Editing a nanobody against a nuclear transport factor 2 family protein

The target was a nuclear transport factor 2 family protein from Rhodobacterales: MTHPLPAPIAGYIEEDNAGGDTARWFAEDAEVRDEGSTHEGREAIATWKRAAHAAYDYRSAVTGVEPGAAEGQLIVTCHVTGSFPGGEVMLRYRFTLDDGLIARLEIAP

The starting nanobody, numbered sequentially along its chain, was: QVQLQESGGGLVQAGGSLRLSCAASGNTSGLSILGWYRQAPGKEREFVAGIISGELEYADSVKGRFTISRDNAKNTVYLQMNSLKPEDTAVYYCAARDGFFSPAYWGQGTQVTVSS

Computed backbone of the complex, before any changes:
Amino acid sequence: MTHPLPAPIAGYIEEDNAGGDTARWFAEDAEVRDEGSTHEGREAIATWKRAAHAAYDYRSAVTGVEPGAAEGQLIVTCHVTGSFPGGEVMLRYRFTLDDGLIARLEIAP
Amino acid sequence: QVQLQESGGGLVQAGGSLRLSCAASGNTSGLSILGWYRQAPGKEREFVAGIISGELEYADSVKGRFTISRDNAKNTVYLQMNSLKPEDTAVYYCAARDGFFSPAYWGQGTQVTVSS
Repeated sequence: MTHPLPAPIAGYIEEDNAGGDTARWFAEDAEVRDEGSTHEGREAIATWKRAAHAAYDYRSAVTGVEPGAAEGQLIVTCHVTGSFPGGEVMLRYRFTLDDGLIARLEIAP
Repeated sequence: QVQLQESGGGLVQAGGSLRLSCAASGNTSGLSILGWYRQAPGKEREFVAGIISGELEYADSVKGRFTISRDNAKNTVYLQMNSLKPEDTAVYYCAARDGFFSPAYWGQGTQVTVSS
């Protein structure tokens, strides 16, 4: 059984799938860790996603939502399909929310 | 800031073997080498062998003949190519990334030529 996604997480996923500007869903000083890379602040996060959209044609579909270890943390499992080798992957998005925005996002298989 | 260098290409007779290496240098912390692609003259670059979510994947045309392996301590990925055929002639490229949603880094390629 999955819970409804908090608005900033749902908004991020929807905007990301549309190839749009995802940065507004993040806190001003938010951090994204994408496997071995880190992007700090809205400007770096926007740049990261523009590069991703330029490089790949992909779409994330939520397959599971569970609470994380810390308060305000959610782990969202996504089936990601697209133009990368293999054409699909399961990724876990660990979101930390603060004051209605994404303060931290960690992405890993 | 990340550079990939392929090596090990050359001229070989059909039925022969070659071992390609892809070494990463520069800021390699968090870098994952994705695998190998090739491009023959007049054709699009095609996938050969790679590592996707920890699973080894091979193009159908090379299964049973090519083996991908990795040495994480050296930031190096290898492609052992056995039973080579003239249709394997191409420039072979390796690719890497430092994040799933990052553009790939590409090497400059190494030429493999298989004579009949």

Every structure and effect on binding here was computed, reflecting a prediction of the interface rather than a measurement.

The first candidate, P103E, was predicted to be neutral for binding relative to the starting design, the initial reference. In the binder's CDR3 loop, proline had rested against target A55, while glutamate lay against target A51, and binder S102 gained a hydrogen bond to target S37. The edit was not kept.

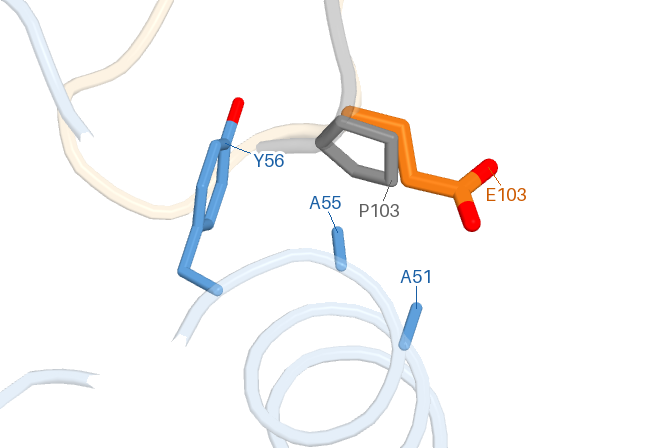
P103E near target A51, A55 and Y56, with the old side chain gray, the new one orange and target residues blue. Throughout, dashed lines are the polar contacts of just the one model drawn; the text goes by what most predictions agree on, which may be fewer bonds.

For F101L, the computed call was far worse. This CDR3 phenylalanine had nestled among target D34, W48, Y58, L91, Y93 and I107, and with leucine the binder could not be placed reliably. That largely hydrophobic pocket probably needed the size and flat face of a ring.

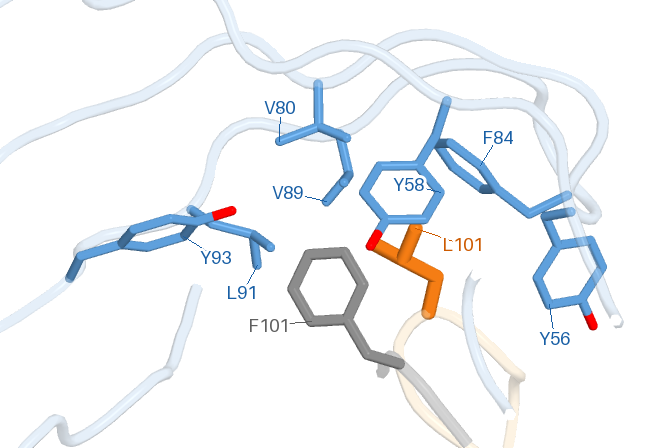
F101L with target Y58, L91, Y93 and nearby residues.

With F100I+F101M, the complex was expected to be much less stable. Binder F100 had lain against target E35, F84, V89 and L91, next to F101 in its pocket. No convincing pose remained once both rings were gone, suggesting that hydrophobicity alone was insufficient.

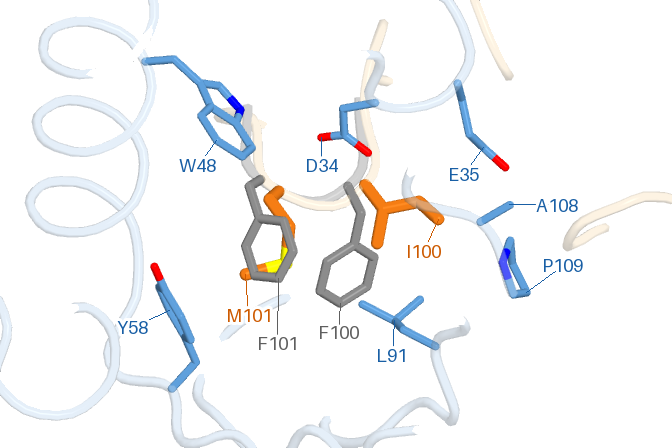
F100I+F101M with target D34, E35, W48, Y58 and L91.

E57N+D98E was predicted to benefit binding and became the reference. Position 57 in CDR2 had no steady target contact before or after. In CDR3, E98 kept the backbone hydrogen bond to target G36 but dropped the one to S37. Binder S32 gained a bond to the G36 backbone, and binder W106 met target P85. Neither edit could be credited alone.

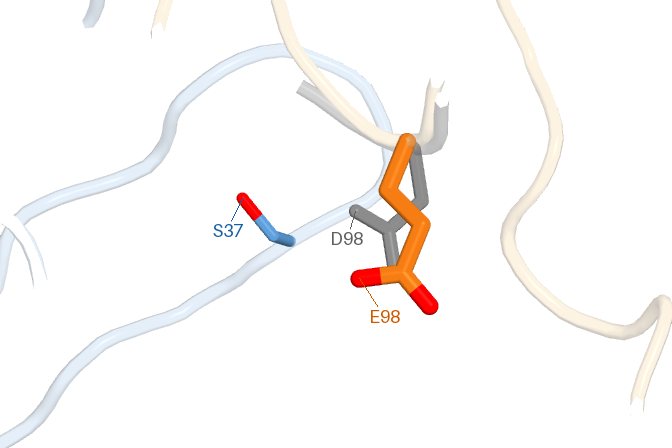
D98E beside target S37.

The computed call on S53H+A104Q was better, and both edits were carried forward. In CDR2, histidine preserved serine's hydrogen bond to target E35 and added packing against E35 and P109, a plausible advantage of a polar ring. In CDR3, Q104 lost alanine's backbone bond to target Y56.

Elsewhere, binder F47 and I52 settled against target P85, and binder R97 bonded to target Y56. Binder S32 let go of target G36, and binder F100 stopped packing against target E35 and P109. The gain could have come from either edit or both.

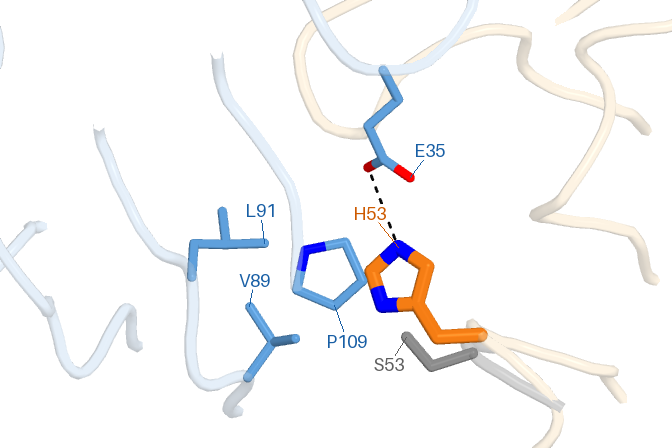
S53H near target E35 and P109, with the old binder laid onto the new pose.

Adding G30S+G99K was expected to destabilize the complex greatly. G30 in CDR1 had made no steady contact, and G99 in CDR3 had only grazed target D34 and E35, yet no dependable pose emerged. The loop may have needed glycine's small size or flexibility at 99, though that edit was not isolated.

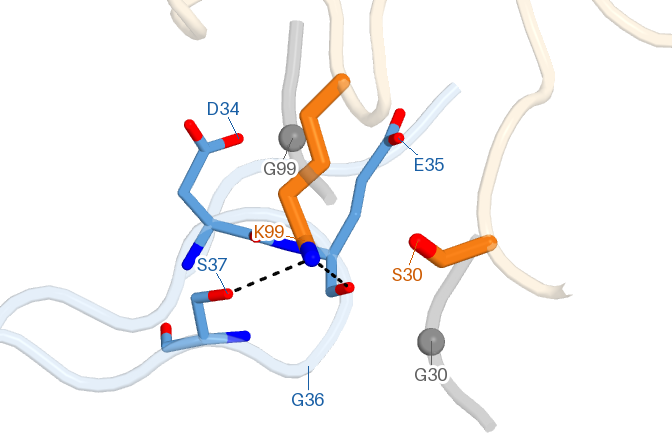
G30S+G99K with target D34, E35, G36 and S37.

I33L+G99I was predicted to be highly detrimental to binding. I33 in CDR1 had just brushed target E35, and G99 was also only lightly engaged, but the binder's placement became uncertain. A branched residue at 99 might have distorted the loop leading into the phenylalanines, although I33L could also have contributed.

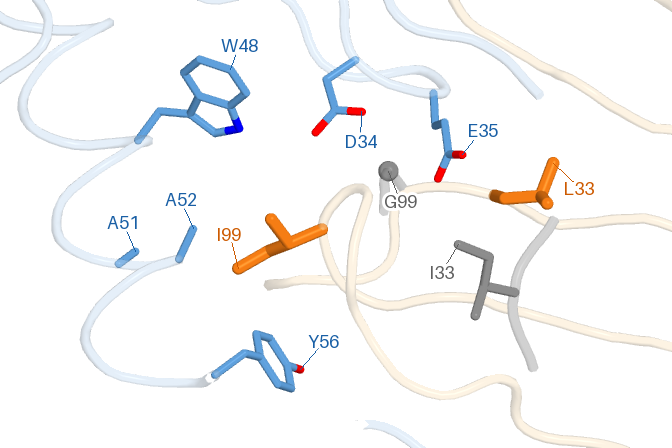
I33L+G99I with target D34, E35, W48 and Y56.

For S32I+H53S, the prediction was far worse. Both original residues had hydrogen-bonded to target E35. Isoleucine could only lean against it, while serine merely skimmed target P109. Binder R97 traded its bond to target Y56 for a salt bridge with E35, and binder F47 and I52 left target P85. New contacts from binder E98 to target S37 and binder Q104 to P85 apparently did not compensate.

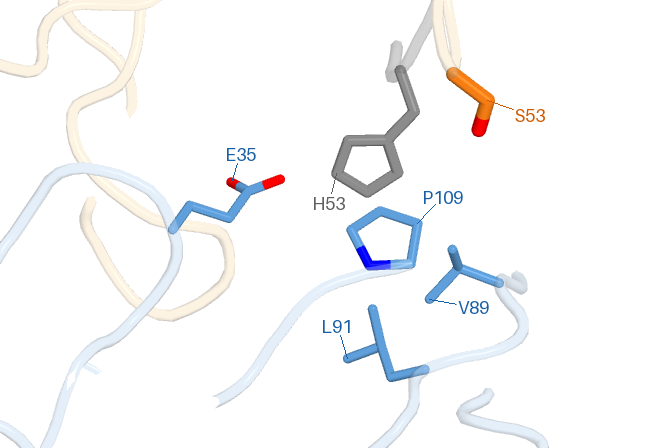
H53S with target E35, V89, L91 and P109.

With E98R+G99S, the modelled complex was much less stable. Binder E98 had bonded to the backbone of target G36, with G99 beside target D34 and E35, and afterward no pose could be trusted. Even serine may have been too much at 99, or the charge reversal at 98 may have mattered.

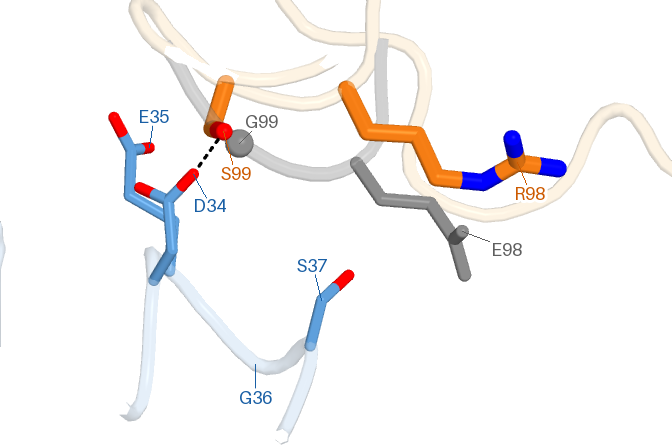
E98R+G99S beside target D34, E35, G36 and S37.

Relative to the reference, G30K+F101G was predicted to harm binding severely. Binder G30 had no steady contact to lose, whereas F101 had filled the pocket around target W48, Y58 and Y93. The binder found no clear position, probably because glycine left that pocket empty, in keeping with F101L.

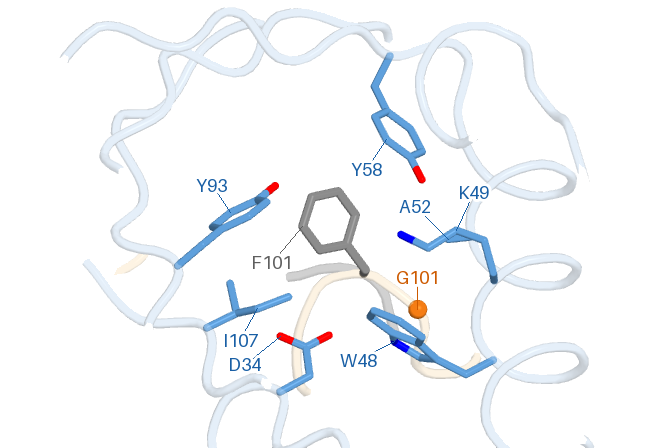
F101G among target W48, A52, Y58, Y93 and I107.

F100L drew a computed call of far worse. Leucine still reached target F84 and L91, but exchanged target V89 for V80 and lost the backbone bond to D34. Binder E98 also lost its bond to target G36, and binder F101 lost its D34 bond and its contact with target Y93. The ring seemed to hold the surrounding loop in place.

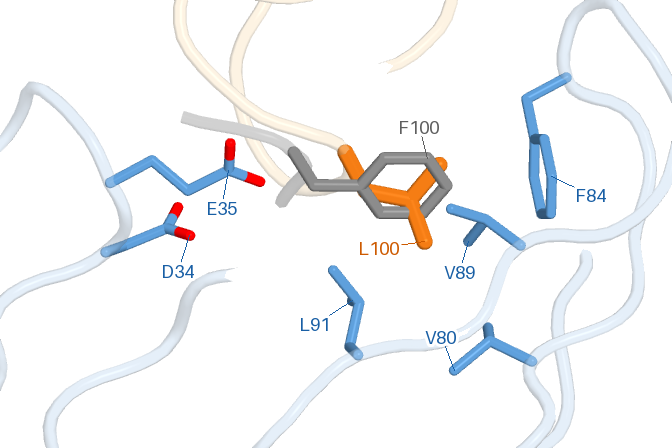
F100L among target V80, F84, V89 and L91.

Once the binder acquired S102P, the complex was expected to be far less stable. This CDR3 serine had hydrogen-bonded to target D34 and S37, with its backbone also bonding to D34. Proline has neither a hydroxyl nor a backbone NH, which may explain why no reliable arrangement was found.

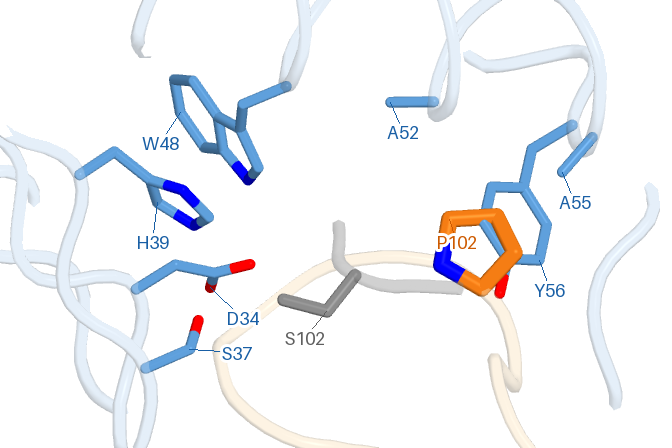
S102P near target D34, S37 and H39, with the variant laid onto the earlier design's pose.

E98Y was predicted to be detrimental to binding. Tyrosine kept the backbone bond to target G36, and binder Q104 reached target P85. However, binder F47 and I52 came away from P85, and binder R97 lost its bond to target Y56. The bulky ring may have shifted how the nanobody sat.

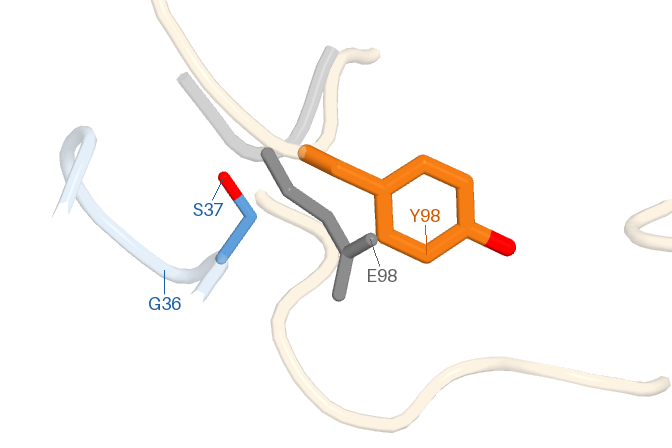
E98Y beside target G36 and S37.

For N57Y+S102L, the computed verdict was far worse. Tyrosine gave up asparagine's faint contact with target G86. Leucine lay against target W48 and made a backbone bond to Y56, but serine's bonds to target D34 and S37 were gone. Losing those polar contacts was the likelier cause, consistent with S102P.

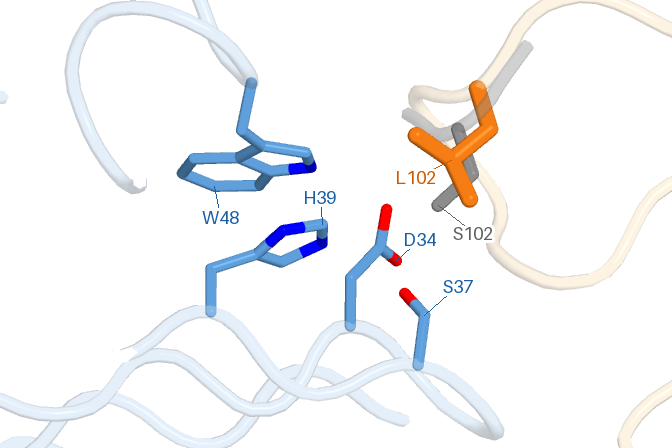
S102L with target D34, S37, H39 and W48.

With R97K, the complex was predicted to be more stable, and this candidate became the reference. At this CDR3 position, arginine and lysine both hydrogen-bonded to target Y56 and lay against it, so the contacts did not explain the gain.

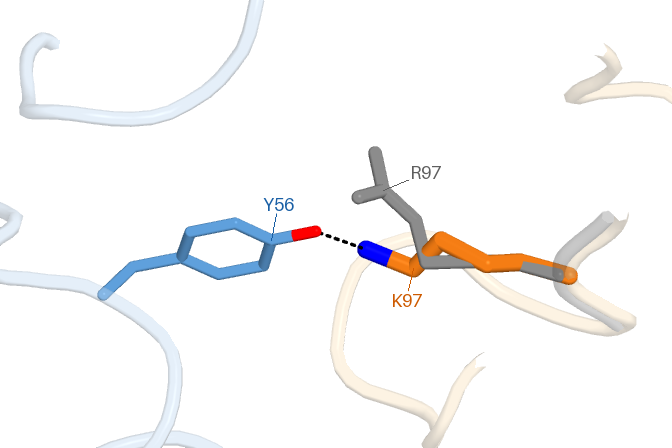
R97K beside target Y56.

L56T+P103E was predicted to be neutral for binding and was not kept. Neither binder position, 56 in CDR2 or 103 in CDR3, held a steady target contact before or after, which probably explains their tolerance.

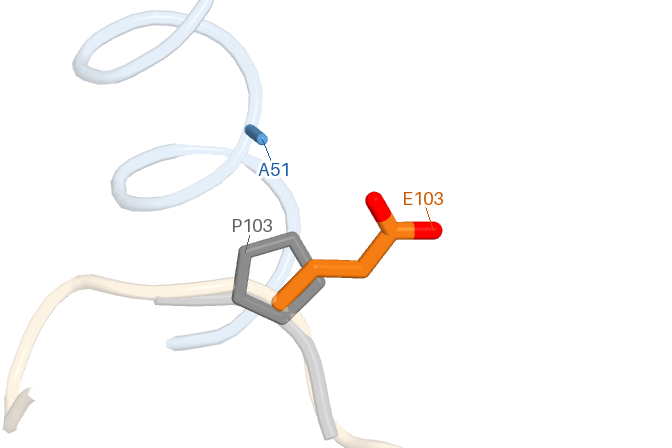
P103E near target A51.

The computed call on I33T+E98T was worse. T33 lost isoleucine's light contact with target E35. T98 kept the backbone bond to target G36 and added backbone and side-chain bonds to S37. Extra hydrogen bonds did not ensure a better prediction, and the contacts left the cause unclear.

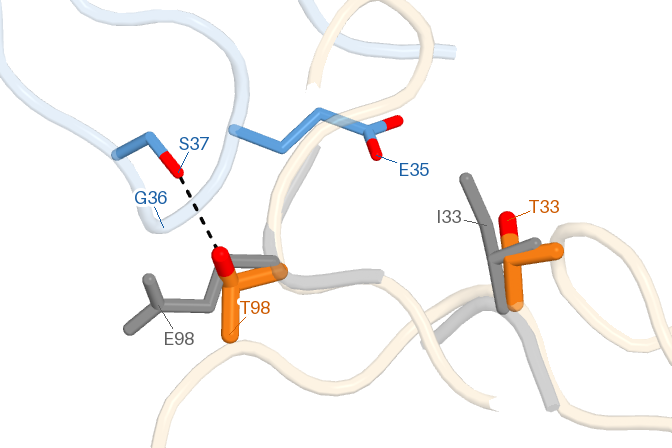
I33T+E98T with target E35, G36 and S37.

The best design was the reference reached with R97K, carrying S53H+E57N+R97K+D98E+A104Q. It was predicted to be far better than the start, with a confidently modelled interface.

Its sequence was: QVQLQESGGGLVQAGGSLRLSCAASGNTSGLSILGWYRQAPGKEREFVAGIIHGELNYADSVKGRFTISRDNAKNTVYLQMNSLKPEDTAVYYCAAKEGFFSPQYWGQGTQVTVSS

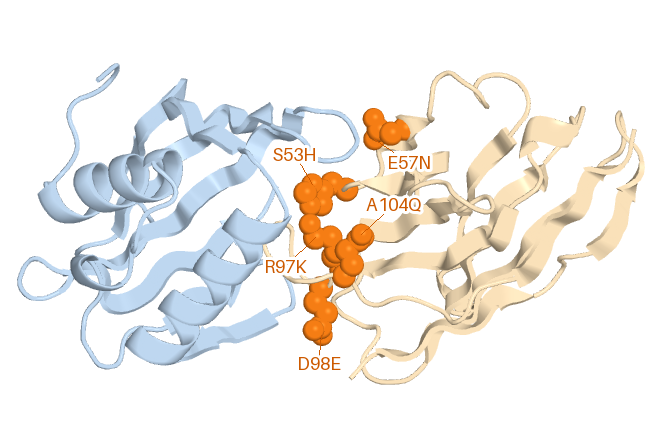
The final complex, with the target pale blue, the binder pale orange and side chains that differ from the start as orange spheres.

Against this target, the predictions favored a CDR3 built around neighbouring phenylalanines: F100 against target F84, V89 and L91, and F101 in the pocket lined by target W48, A52, Y58, L91, Y93 and I107. Around them, they favored a small hydrogen-bonding serine at 102 for target D34 and S37, lysine over arginine at 97 against target Y56, and glutamate at 98 with its backbone bonded to target G36. Outside CDR3, the favored design offered polar S32 and H53 to target E35, and hydrophobic F47 and I52 to target P85.

The predictions disfavored leucine in place of either CDR3 phenylalanine, proline at 102, tyrosine at 98, and removing the hydrogen bonds from binder 32 and 53 together. Binder G99 looked safest left alone, since every candidate that replaced it fared far worse, though always alongside another edit. Binder positions 56 and 103 tolerated the edits tried, with no predicted gain.